The target is the plasmid stabilization system protein from Eubacteriales.

Target sequence: MYQVDISPSANHILNMYTDFCVRDNGMECALRLLDSYDEKISFLEMQPKIGCSRLKYIPDKYRVLNFWPHLWFVFQIYEDSQVVKIEYIIDDRQNYGPFLR

Starting nanobody, numbered sequentially along the chain: QVQLVESGGGLVQAGGSLRLSCVVSGSVKDVRFGGWYRQAPGKQRELVAAIIGGKGTKYVDSVKGRFTISKDNAKKTVYLQMNSLKPEDTADYFCNLRVGQWHPFNVWGQGTQVTVSS

Co-folded model of the target and the binder:
């Protein structure tokens, strides 16, 4: 079972999209977003290597996992420490490739 | 283990104010949702106020303009400022938090009693 850590920048993006949900669709949208986030965190704790995709402009060292429409975890797996590190959350409607390292 | 510590309840006269605090005890990284609920004798627990994300809030109609929910992420604390209290606000108040990204649970406090005398 892996420990899943979220970077400060990814956490900020999560909060920002949660706020967009409240603004545009109400509190229940935001709660559903957090439920989907929590579900996929649980998936990464158990099976971080399964079902992963690649997106354009994402460096090969990262794995991605969709957790909400257009929103993806960008993460790495550290087997020695049994840690999954979510480095970024990205919106696939934007071009992030040049900025990810 | 993760525990919620609720404080700020008590006896107050109508028109008075109380501030409830809910702080996470233990090792948690984030508070993503905070809600205050209340339960009067013989009634079901009802949502009073909720805060989510950076600034999203919701209140039950009977407390709008009188109660304010807020969150301090650095302190892992959710507050409920209760002004202009009425006897019908008398209830046990419970904090519910959604914390952490590795073990996302609904965590509930033990409750704190608020009694508003006329």
């Amino acid at each position: 079972m892996y420990q899943v850590d979220i970077s400060p920048s990814a956490n900020h993006i999560l909060n920002m999209y949660t706020d967009f949900c409240v603004r545009d669709n109400g509190m229940e949208c935001a709660l559903r977003l957090l439920d989907s986030y929590d579900e996929k965190i649980s998936f990464l704790e158990m099976q971080p290597k399964i079902g992963c995709s690649r997106l354009k402009y994402i460096p090969d060292k990262y794995r991605v996992l969709n957790f909400w429409p257009h929103l993806w975890f960008v993460f790495q797996i550290y087997e020695d420490s049994q840690v999954v590190k979510i480095e970024y959350i990205i919106d696939d409607r934007q071009n992030y490739g040049p900025f990810l390292r | 283990q993760v525990q919620l510590v609720e404080s700020g309840g008590g006896l107050v006269q109508a028109g008075g104010s109380l501030r409830l605090s809910c702080v996470v005890s233990g090792s948690v990284k984030d508070v993503r949702f905070g809600g205050w609920y209340r339960q009067a004798p013989g009634k079901q627990r009802e949502l009073v106020a909720a805060i989510i994300g950076g600034k999203g809030t919701k209140y039950v109609d009977s407390v709008k303009g009188r109660f304010t929910i807020s969150k301090d992420n650095a302190k892992k604390t959710v507050y409920l400022q209760m002004n202009s209290l009425k006897p019908e606000d008398t209830a046990d108040y419970f904090c519910n938090l959604r914390v952490g990204q590795w073990h996302p649970f609904n965590v509930w406090g033990q409750g704190t009693q608020v009694t508003v005398s006329s």

Every structure here is computed, and every verdict on binding comes from a prediction, with nothing measured.

## Design 1: Position 32

R32→K, in the binder's CDR1, reduces predicted binding. In the starting design, our first reference, the arginine hydrogen bonds to target N11 and Y37 and lies against L14, L34 and Y37. With lysine, the nanobody cannot be placed reliably. The positive charge survives, so what is missing is probably arginine's reach and its flat guanidinium group, which can donate hydrogen bonds in several directions.

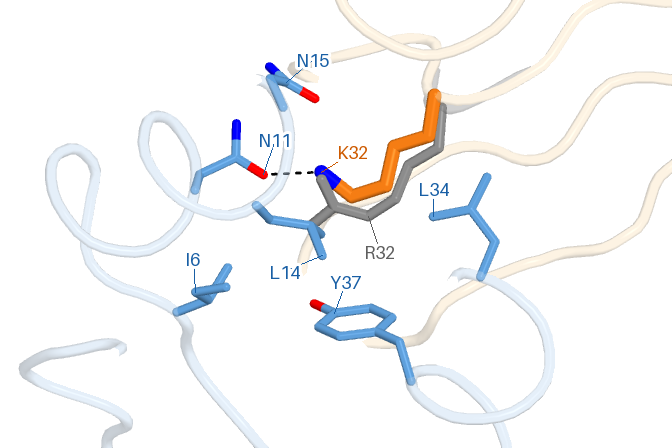
R32→K near target N11, L14, L34 and Y37, with the old side chain in gray, the new one in orange and target residues in blue. In every panel, a dashed line is a polar contact in that particular model; the discussion ignores those that don't recur across predictions.

## Design 2: Positions 53 and 98

With G53→L + R98→Q, the modelled interaction gets weaker and the pose becomes uncertain. G53 in CDR2 only grazes target N15, T18 and D19, while R98 in CDR3 forms a salt bridge with target D35. Leucine may crowd the helix, and neutral glutamine cannot form a salt bridge. Either could be responsible.

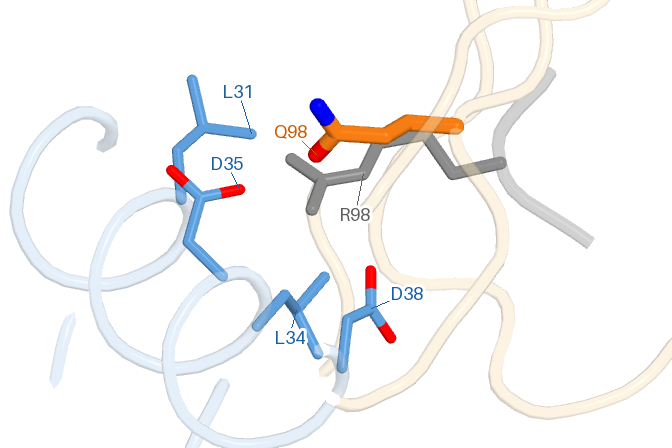
R98→Q near target L31, L34, D35 and D38, with the variant laid onto the earlier design's pose.

## Design 3: Position 53

G53→E is predicted to destabilize the complex. No dependable pose emerges, but glycine's surroundings suggest a reason. A side chain here may have little room beside target N15 and T18, and glutamate would also bring a negative charge toward target D19.

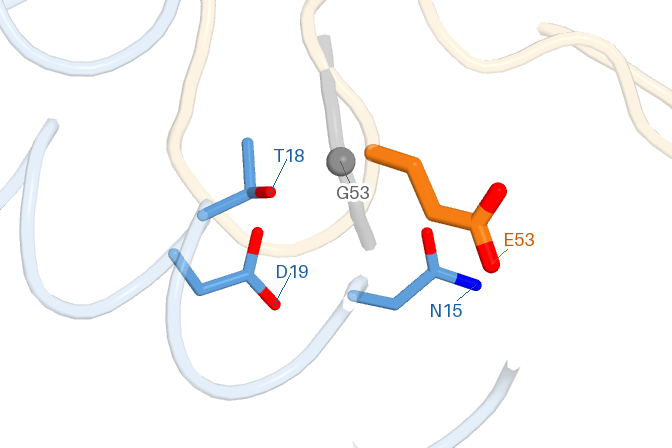
G53→E beside target N15, T18 and D19, with the variant laid onto the earlier design's pose.

## Design 4: Position 55

Predicted binding is reduced by K55→L, in CDR2. The lysine hydrogen bonds to target D19 through its backbone, which leucine could do too, yet the variant has no trustworthy pose. That contact doesn't explain the result, though a positive charge near the aspartate may be useful.

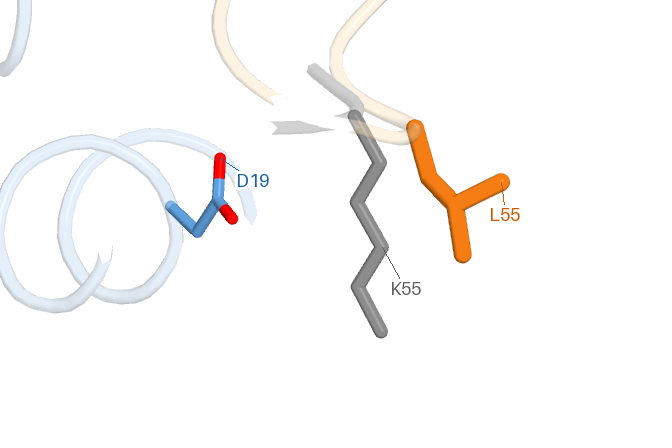
K55→L next to target D19.

## Design 5: Position 104

P104→I, in CDR3, makes the modelled interaction stronger. Proline rests against target D38. Isoleucine also reaches L34 and Y37, and its backbone hydrogen bonds to D38. A likely explanation is that it supplies both a hydrophobic side chain and the backbone NH that proline lacks.

Elsewhere, binder R98 meets target L31 and binder Q101 gains a backbone hydrogen bond to target Y37, while R32 lets go of L14 and Y37. This design becomes the reference.

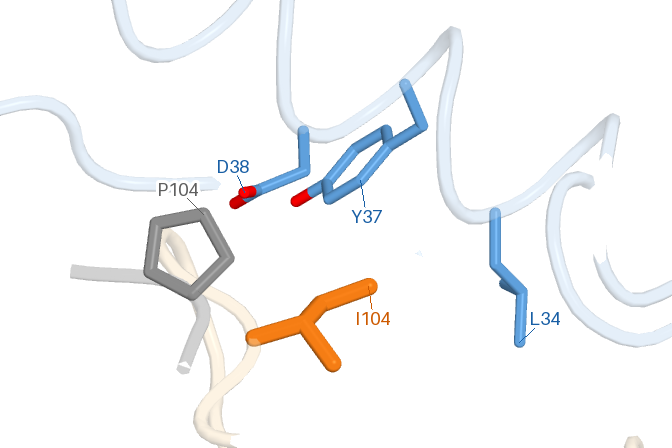
P104→I against target L34, Y37 and D38.

## Design 6: Positions 33 and 55

F33→H + K55→W sharply reduces predicted binding, leaving the nanobody's placement unresolved. Histidine puts a more polar ring where F33, in CDR1, touches hydrophobic target L31. Tryptophan adds bulk and removes a charge where the K55 backbone bonds to target D19. The two effects can't be separated, so I104 remains the only replacement carried forward.

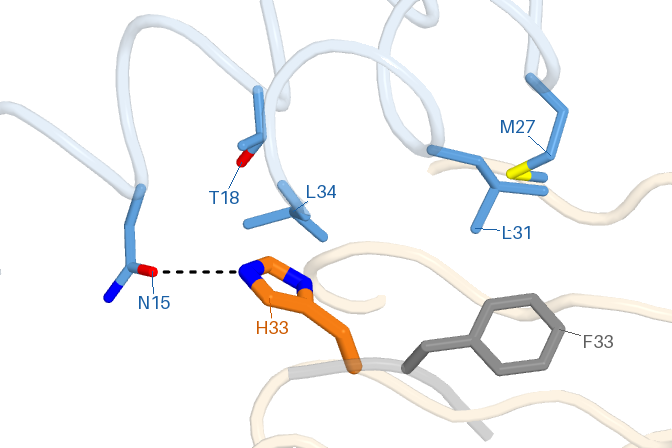
F33→H among target N15, T18, M27, L31 and L34.

## Design 7: Position 56

G56→V, in CDR2, is predicted to stabilize the complex. Glycine skims target D19, V22 and M27, and valine makes no consistent contact here, so the benefit may be indirect, perhaps from a stiffer loop. Binder L47, in the framework, now meets target M27, and binder H103 meets target I41. Meanwhile, binder D30 loses its hydrogen bond to target N11, and binder I52 leaves target T18 and L31. V56 joins I104 in the reference.

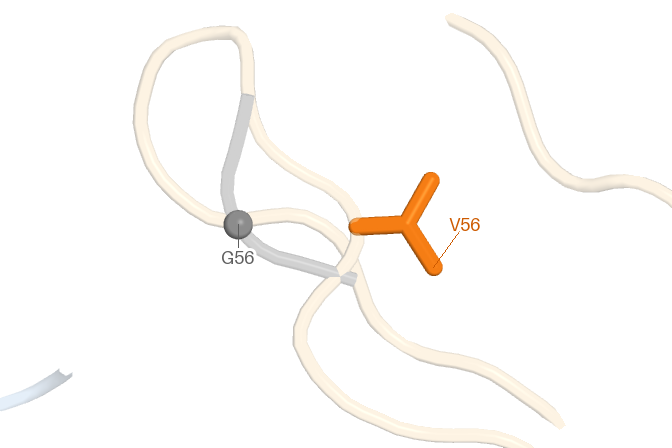
G56→V, with the old binder laid onto the new pose and no target residue close enough to be drawn.

## Design 8: Position 32

The modelled interaction gets weaker with R32→L. In the current reference, the arginine hydrogen bonds to target N11 and N15 and touches L34. Leucine keeps only the hydrophobic contact. New hydrogen bonds form from binder D30 to target N15 and from binder W102 to target E45, and binder H103 meets target D38, but these apparently don't compensate.

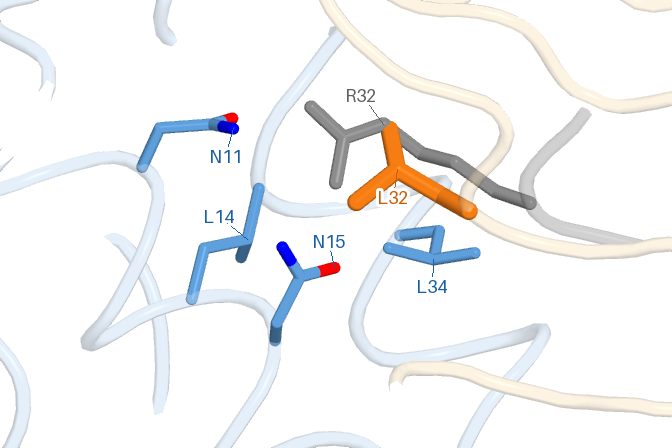
R32→L near target N11, L14, N15 and L34.

## Design 9: Positions 32 and 98

R32→I + R98→K is predicted to destabilize the complex severely, and no reliable pose is found. Isoleucine's side chain cannot hydrogen bond to target N11 or N15. Lysine could still pair with target D35, but may not reproduce the way R98 does so while lying against L31. Neither replacement can be blamed alone.

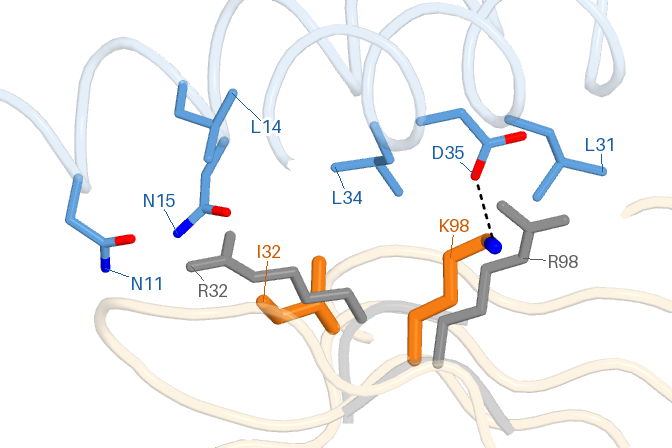
R32→I + R98→K with target N11, L14, N15, L31, L34 and D35.

## Design 10: Position 32

R32→G makes the modelled interaction much weaker. Glycine leaves no side chain to bond with target N11 and N15 or to cover L34, and the binding pose becomes unclear. The drop is steeper than with leucine, suggesting that the nonpolar stretch of arginine contributes along with its tip.

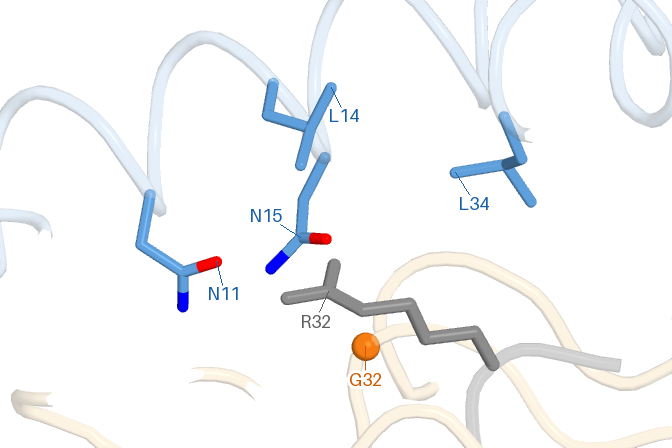
R32→G facing target N11, L14, N15 and L34.

## Design 11: Positions 57 and 104

For T57→I + I104→L, predicted binding is reduced. In CDR2, I57 keeps threonine's contact with target V22 and adds M27. L104, like isoleucine, touches target L34 and Y37 and bonds to D38 through its backbone. The contacts don't account for the loss, and the reference stays as it is.

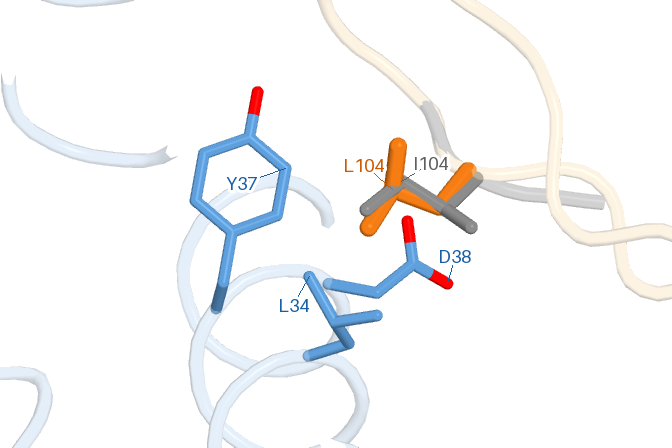
I104→L beside target L34, Y37 and D38.

## Design 12: Position 52

With I52→T, in CDR2, predicted binding is improved. Isoleucine touches target V22 and M27. Threonine sits against T18, D19 and V22 and hydrogen bonds to D19. Its small, branched side chain carries both a hydroxyl and a methyl group, which plausibly suits this partly polar patch.

Binder A50 now meets target M27, F33 reaches target A30, and R32 regains L14, although I104 slips away from L34. The new reference carries T52, V56 and I104.

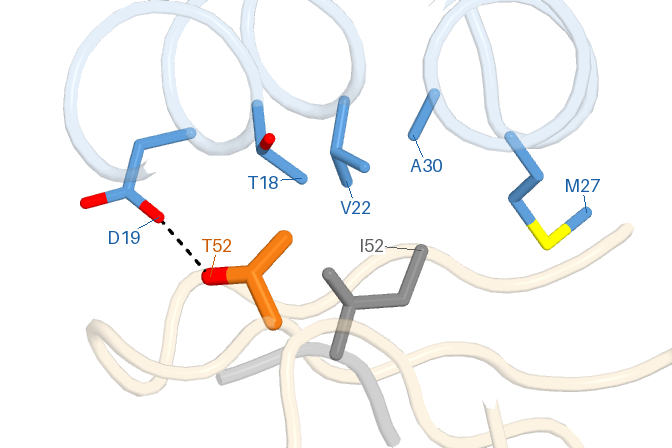
I52→T among target T18, D19, V22, M27 and A30.

## Design 13: Position 32

Predicted binding is greatly reduced by R32→T. Threonine keeps the contact with target L34 but loses L14 and the hydrogen bonds to N11 and N15, presumably because it is too short. Binder F33 picks up L34, but CDR3 loosens: R98 leaves target L31, Q101 loses its bond to target Y37, and H103 leaves target S42. R32 may help seat the wider interface.

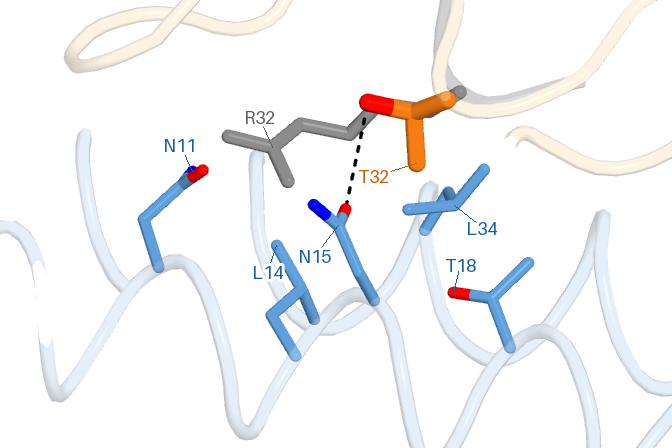
R32→T near target N11, L14, N15, T18 and L34.

## Design 14: Position 104

I104→N is predicted to destabilize the complex substantially. Asparagine keeps the contacts with target Y37 and D38, including the backbone hydrogen bond, and even adds L34. Touching the same residues is evidently not enough, and burying a polar amide beside leucine and tyrosine probably carries a cost. Farther away, R32 loses its bond to target N15, F33 leaves target A30, and T52 fits less closely against target D19.

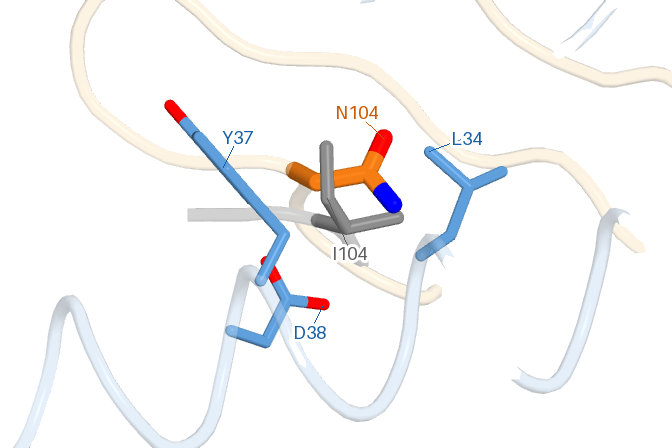
N104 in place of isoleucine, against target L34, Y37 and D38.

## Design 15: Positions 101 and 102

The modelled interaction gets stronger with Q101→T + W102→R, both in CDR3. Each position hydrogen bonds to target Y37 through its backbone, before and after. Tryptophan lies against target I6, whereas arginine lies against V4 on the same strand. That small shift doesn't clearly explain the gain, and neither replacement can take the credit alone. Both enter the reference.

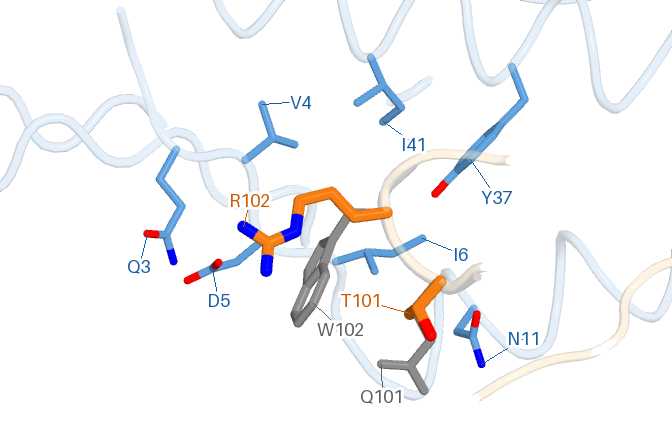
Q101→T + W102→R near target V4, I6, Y37 and I41.

## Design 16: Position 33

F33→I leaves predicted binding essentially unchanged. Phenylalanine touches target A30 and L31, while isoleucine touches T18, M27, A30 and L34. Binder H103 gains target D38 and I104 regains L34. In exchange, T52 leaves target T18, and binder K58 loses both target M27 and its hydrogen bond to the target's R23 backbone. The trade seems even, suggesting that this hydrophobic patch doesn't require an aromatic ring. The reference keeps F33.

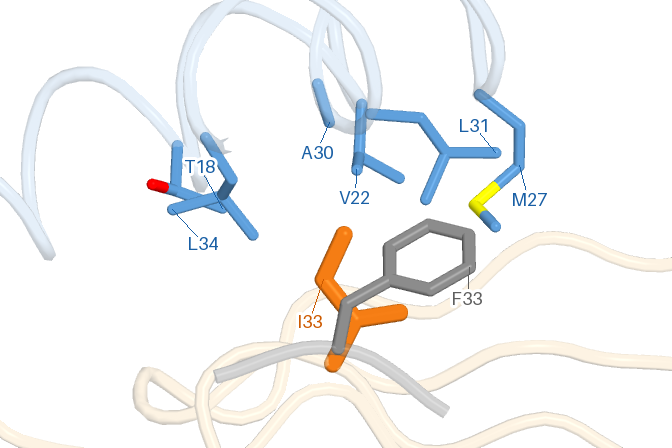
F33→I among target T18, V22, M27, A30, L31 and L34.

## Design 17: Position 56

V56→G makes the modelled interaction weaker. In the current reference, valine nestles against target D19, V22 and R23, and glycine trades this for a backbone hydrogen bond to D19. F33 shifts from target A30 to M27, T52 sits less snugly against D19, and K58 loses its bond to the R23 backbone. As in design 7, valine is favored, possibly because it steadies CDR2, and here it adds direct contact too.

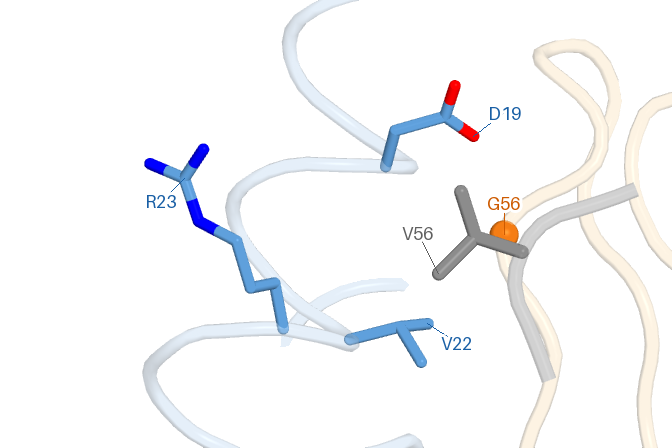
V56→G beside target D19, V22 and R23.

## What the target wants

The best design is design 15, which carries I52→T + G56→V + Q101→T + W102→R + P104→I. Its predicted binding is greatly improved over the start, and its interface is modelled with confidence.

Final sequence: QVQLVESGGGLVQAGGSLRLSCVVSGSVKDVRFGGWYRQAPGKQRELVAAITGGKVTKYVDSVKGRFTISKDNAKKTVYLQMNSLKPEDTADYFCNLRVGTRHIFNVWGQGTQVTVSS

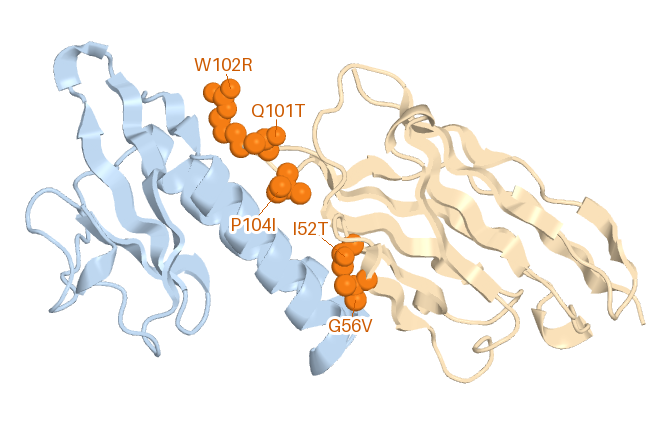
The whole final complex, with the target in pale blue, the binder in pale orange and the side chains that differ from the start as orange spheres.

In CDR1, the predictions favor arginine at 32, which bonds to target N11 and N15 while covering L14 and L34. Beside it, they favor a hydrophobic residue at 33, with phenylalanine and isoleucine about equal.

In CDR2, they favor threonine at 52 to bond with target D19, and valine at 56 against D19, V22 and R23. Binder L47, A50 and K58 gather around target M27, though these positions were never varied.

In CDR3, they favor hydrophobic isoleucine at 104, against target Y37 and with a backbone NH available for D38. T101 and R102 are favored as a pair, both bonding to Y37 through their backbones. Binder H103 bonds to target D38 and E45, and R98 forms the salt bridge with target D35. R98 looks worth keeping, although it was only replaced alongside other residues.

The predictions argue against shortening R32, even to lysine, and against glutamate at 53, leucine at 55, glycine at 56, and proline or asparagine at 104. Overall, they favor hydrophobic contact along the target's helices, with hydrogen bonding groups that reach the polar residues alongside.